Minibinder design against a COQ10 START domain protein

The binder covered a surface made largely of loops and a short helical stretch, where exposed proline, tyrosine and aliphatic side chains were flanked by arginines. That surface belongs to the target, a coenzyme Q-binding protein COQ10 START domain-containing protein from a Chloroflexota bacterium. Nothing was measured experimentally; all structures and binding effects here are computational predictions.

Target sequence: MGAGRLGLTTYHFVTDWRFTAALQKVWSVVLDIERYPGWWKNFRRVQITRGDGKSVGSVIACEVRGSLPYSLNYALEVREAEEYRHILLRSTGDLVGTGRWEFSEAEPGIVKALYHWDVATTNPILNVVTPLAKGALARNHEQVMANGYAALRPHVES

Starting binder sequence: NIKELLKRLIAKYEKELAKLKKEQAKIAKKLIKVIAKYEKFMKKNPGVDPEKDKTAKKLAKKINKYINKLKVIGKKQRAVVDKADALDEELAKQ

The 94-residue binder had two helices joined by a loop. Each step made replacements in the current lead, meaning the best design so far, and was compared with it.

Step 1. The K21D+E39S+N64K variant was set against the starting design, and its predicted binding was far inferior. Binder K21 in helix 1 and N64 in helix 2 had hydrogen-bonded to the backbone of target R5 and P69, respectively, while E39 had touched target L68 and paired with R139. No reliable complex emerged, so the damage could not be traced to one replacement, and the set was dropped.

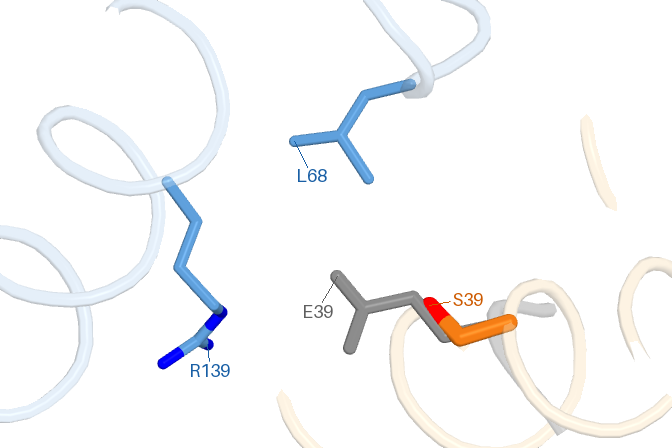
E39S near target L68 and R139, with the old side chain in gray, the new one in orange and target residues in blue. Here and below, any dashes link polar atoms that lie close in one sampled model; the text goes by what most predictions agree on, which may be fewer bonds.

Step 2. I63V appeared inconsequential for predicted binding. Valine, one carbon shorter, rested on target P69 from helix 2 as isoleucine had, suggesting that either branched side chain covered the proline ring adequately. The current lead stood.

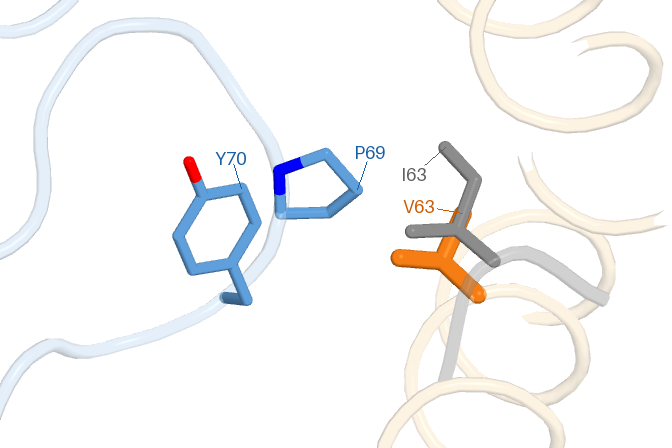
I63V beside target P69 and Y70.

Step 3. L31Q+R78Y+D88N had little effect on computed binding and was not kept. In helix 2, binder Y78 lay against target M1 and L6 and hydrogen-bonded to the T122 backbone, where arginine had only grazed L6. However, polar Q31 gave up leucine's contact with target I125, neutral N88 lost the salt bridge to R5, and packing on R5 and P124 fell away elsewhere. Gains and losses may have cancelled.

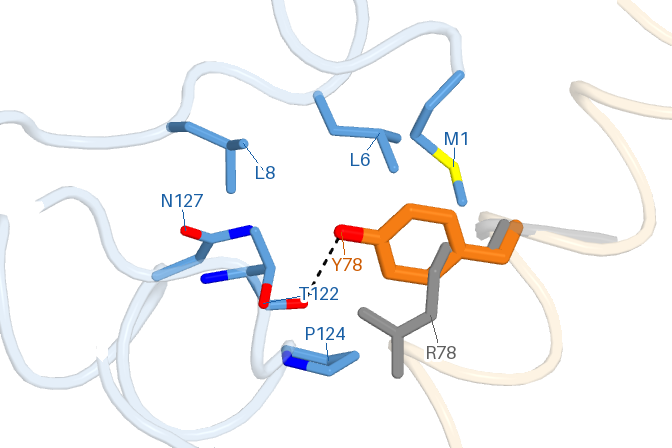
R78Y with target M1, L6, T122 and P124.

Step 4. The L17M+Y38R+L70F variant was predicted to bind far less avidly than the current lead and was discarded. Binder L17 had packed against target R5, Y38 against L68 and P69, and L70 against P124. The variant could not be placed with confidence. A charge on a nonpolar patch or extra bulk at position 70 were possible, unseparated causes.

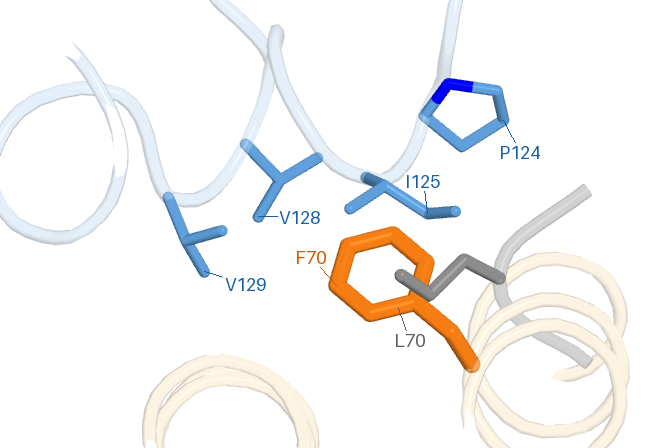
L70F near target P124, I125, V128 and V129.

Step 5. With N1S+Q24A+Y38W in place, the binder was predicted to bind more tightly, and this became the current lead. Near the end of helix 1, W38 kept tyrosine's contact with target P69 and traded L68 packing for a hydrogen bond to the S67 backbone, something the indole NH can supply. Small, nonpolar A24 settled on target I125, whereas glutamine had only brushed N127. Position 1 made no lasting contact either way.

The binder also shifted: its L70 left target P124 and formed a backbone hydrogen bond with N123, Q77 reached I125, and L31 and E39 lost their packing. W38 and A24 were both plausible contributors, but neither was tested alone.

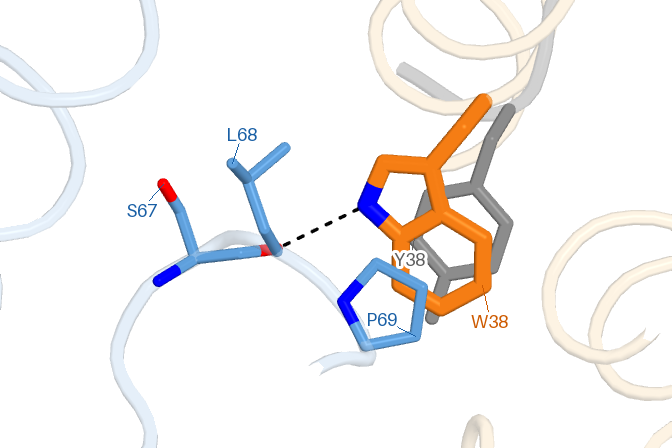
Y38W beside target S67, L68 and P69.

Step 6. With I63V, now on the new lead, the modelled binder held the target about as firmly. Valine again preserved the contact with target P69, so the tolerance had survived the shift. Isoleucine stayed.

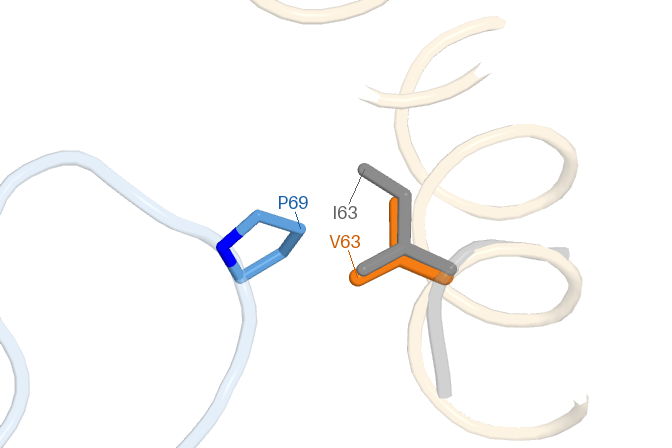
I63V next to target P69.

Step 7. The E51D variant was compared with the current lead, and its predicted binding was essentially indistinguishable. The shorter acid in the binder's connecting loop no longer held the salt bridge to target R44. That pairing apparently contributed little, as is common for exposed charges. E51 was retained.

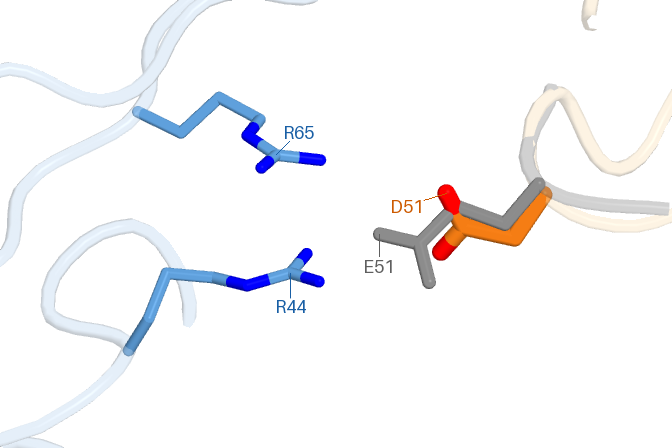
E51D near target R44 and R65.

Step 8. A25V appeared to make little difference to computed binding. Valine in helix 1 packed against target V129, which alanine had scarcely reached. The added nonpolar contact brought no evident benefit, and the replacement was not kept.

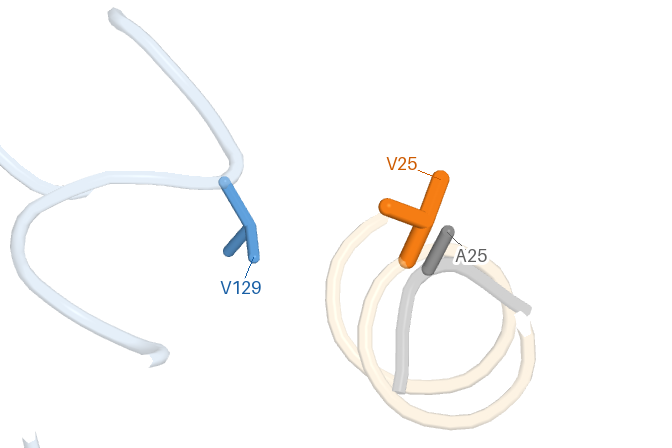
A25V beside target V129.

Step 9. K71T+D85V+D88Y greatly weakened predicted binding and was rejected. In helix 2, binder K71 had paired with target D94 and hydrogen-bonded to Y70, while D85 and D88 had formed salt bridges with R5. No dependable binding arrangement was found. Removing these complementary charges together was a likely cause, although losing the D88 bridge had been tolerated within step 3.

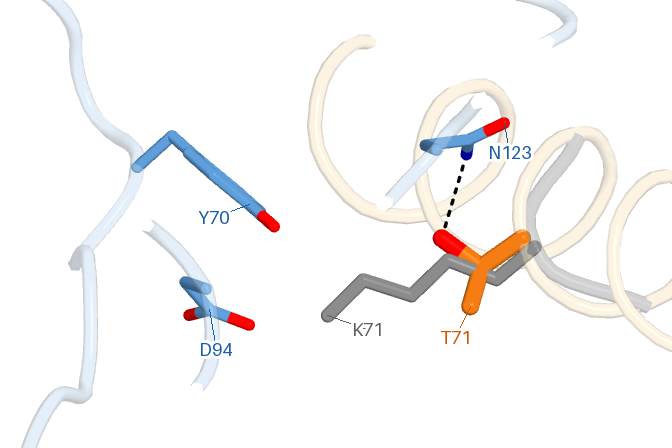
K71T near target Y70, D94 and N123.

Step 10. The E14H+A28G+E39K variant was expected to bind less avidly than the current lead, which stayed. All three sites lay in helix 1. Binder H14 lost glutamate's salt bridge to target R5, G28 lost alanine's contact with V129, and V81 also came away from R5. Binder K39 put a positive charge near target R139, plausibly turning attraction into repulsion, though its share of the loss was unknown.

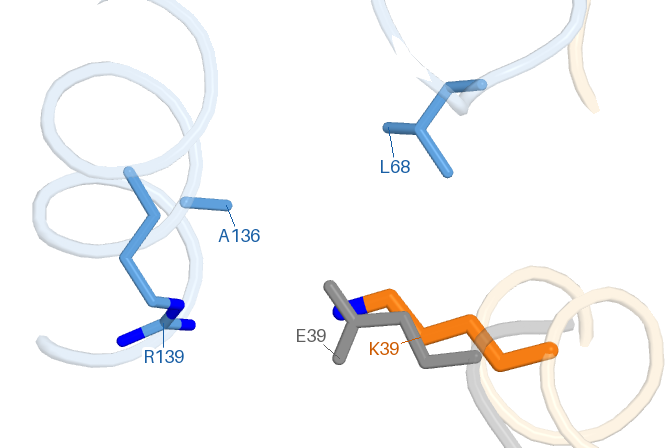
E39K near target L68, A136 and R139.

Step 11. After I32T+L70V+V81L, the binder was predicted to bind much as before, and the set was not adopted. Binder T32 still touched target L132. V70 kept the backbone hydrogen bond to target N123 and the contact with L126 but lost I125, while L81 kept R5 and lost L6. These modest changes in size and polarity seemed tolerable together.

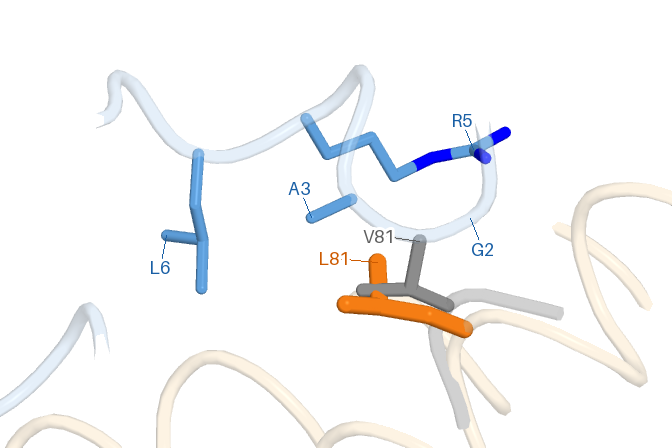
V81L with target G2, A3, R5 and L6.

Step 12. With K21M, the modelled binder held the target about as firmly. Methionine in helix 1 lay against target V128, which lysine had hardly contacted in this lead. As in step 8, extra nonpolar contact in this region did not pay, and K21 remained.

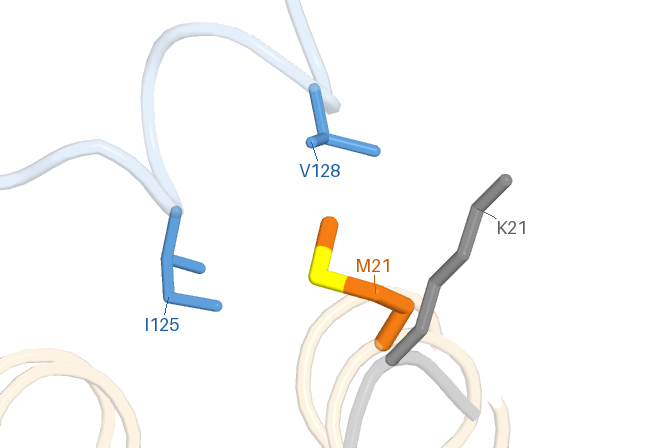
K21M near target I125 and V128.

Step 13. The L70G variant was set against the current lead, and its predicted binding was far superior, making it the new lead. Binder L70 in helix 2 had packed on target I125 and L126 and made a backbone hydrogen bond with N123; glycine only skimmed N123, P124 and I125. Meanwhile, binder I27 and A28 gained contact with target I125, and A24 moved from I125 to P124. Binder I32 and Q77 lost target L132 and I125, respectively.

Glycine usually destabilizes helices, yet this single replacement accounted for the gain. Removing the side chain probably made room for target I125 to seat against helix 1. Valine, tried among other changes in step 11, may still have been too large.

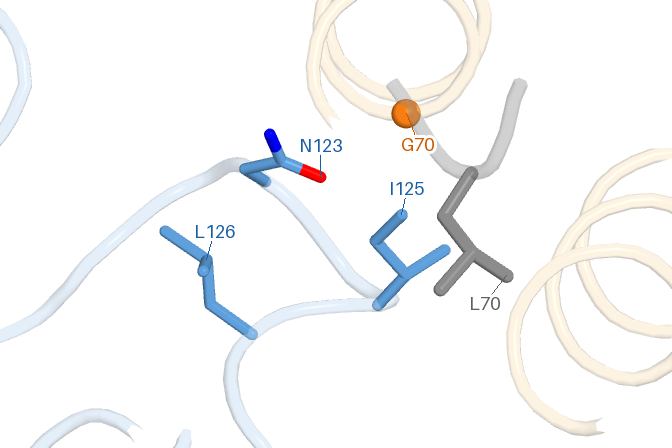
L70G beside target N123, I125 and L126.

Step 14. A28H+W38R+Y66V appeared detrimental to predicted binding and was dropped. Binder H28 kept alanine's contacts with target I125 and V128 and added a hydrogen bond to the I125 backbone. R38 still touched target P69, and position 66 remained marginal to I125. The binder's E39 lost its bridge to target R139. These contacts did not clearly explain the decline, though arginine may have covered proline less well than tryptophan's flat ring.

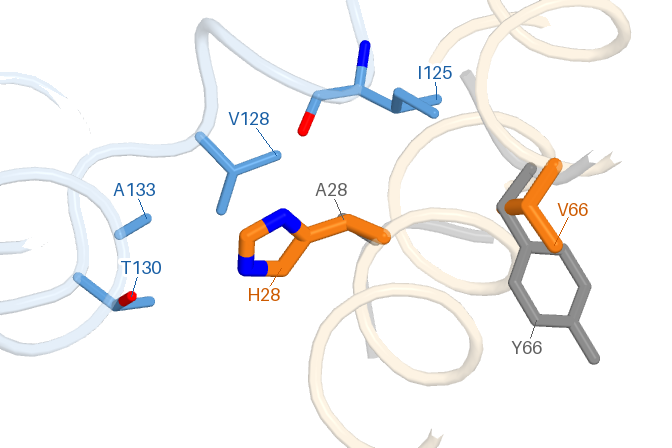
A28H and Y66V near target I125, V128, T130 and A133.

Step 15. L31F+E39A+T55V improved predicted binding and became the current lead. In helix 1, binder L31 had by then regained target I125; the larger ring of F31 reached Y70 and L126 as well. Binder K21 also gained contact with target L6. A39 gave up the salt bridge to target R139, and position 55 stayed off the interface. Fuller hydrophobic packing by F31 was the likeliest explanation, although it was not isolated.

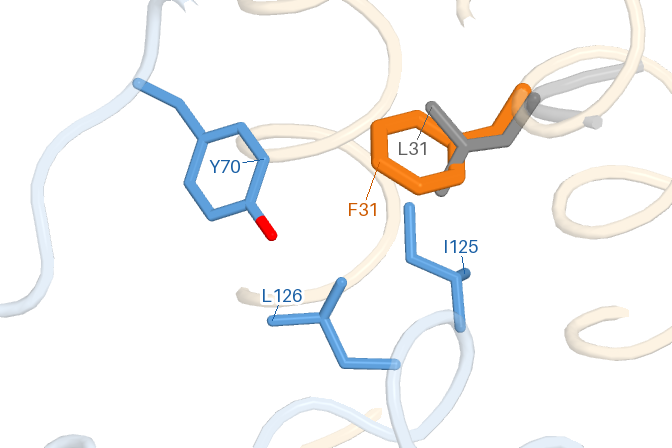
L31F with target Y70, I125 and L126.

Step 16. The A24E+A28G+I67V variant was predicted to bind about as well as the current lead and was not kept. Binder E24 still touched target P124, while G28 largely withdrew from I125 and V128. In helix 2, V67 kept target Y70 and the backbone hydrogen bond to N123 but lost L126. Binder I73 and Q77 left target P124, and K21 moved its backbone hydrogen bond from target R5 to L6. New packing by binder F31 and I32 on target V128 may have offset the losses.

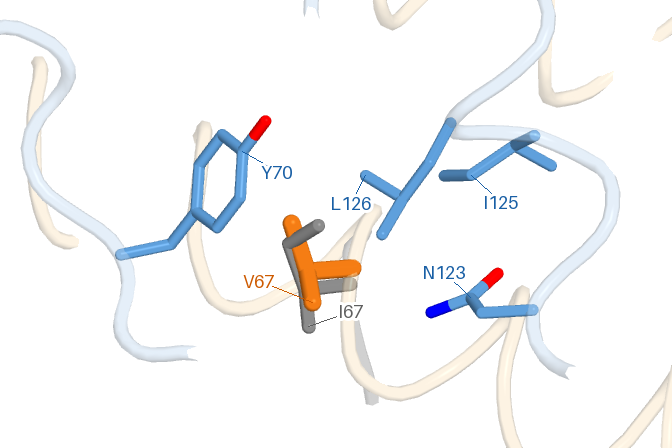
I67V with target Y70, N123, I125 and L126.

The best design was the step 15 lead, carrying N1S+Q24A+L31F+Y38W+E39A+T55V+L70G. It had a confidently modelled interface and was predicted to bind far better than the starting design.

Final binder sequence: SIKELLKRLIAKYEKELAKLKKEAAKIAKKFIKVIAKWAKFMKKNPGVDPEKDKVAKKLAKKINKYINKGKVIGKKQRAVVDKADALDEELAKQ

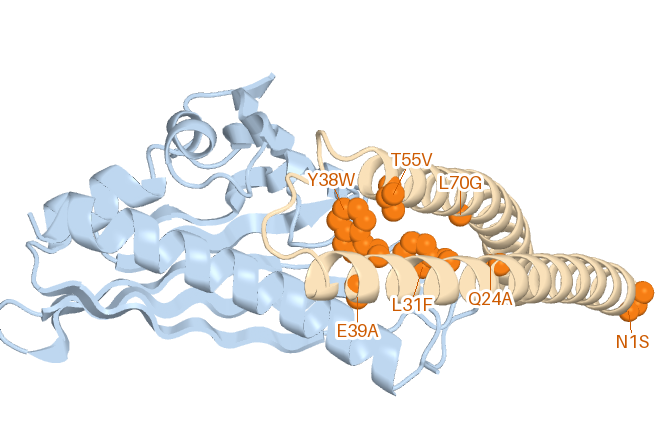
The final complex, with the target in pale blue, the binder in pale orange and side chains that differ from the start as orange spheres.

The predictions favored a close, mostly nonpolar fit around target P124, I125 and L126. The clearest preference was glycine at binder position 70, accompanied in the best design by small A24 and A28, aliphatic I27 and I67, and aromatic F31. Over target L68, P69 and Y70, they favored binder I35, W38 and A60, isoleucine or valine at 63, and N64 as a backbone hydrogen-bond partner.

Around this core, the models favored keeping complementary charges: binder E14, D85 and D88 at target R5, supported by L17, K21 and V81, and binder K71 at target D94. The salt bridges from binder positions 39 and 51 looked dispensable, and added packing from 21 or 25 offered little. The predictions argued against bulk at binder position 70 and, on the weaker evidence of combined replacements, against arginine at 38, lysine at 39, or stripping several helix 2 charges at once.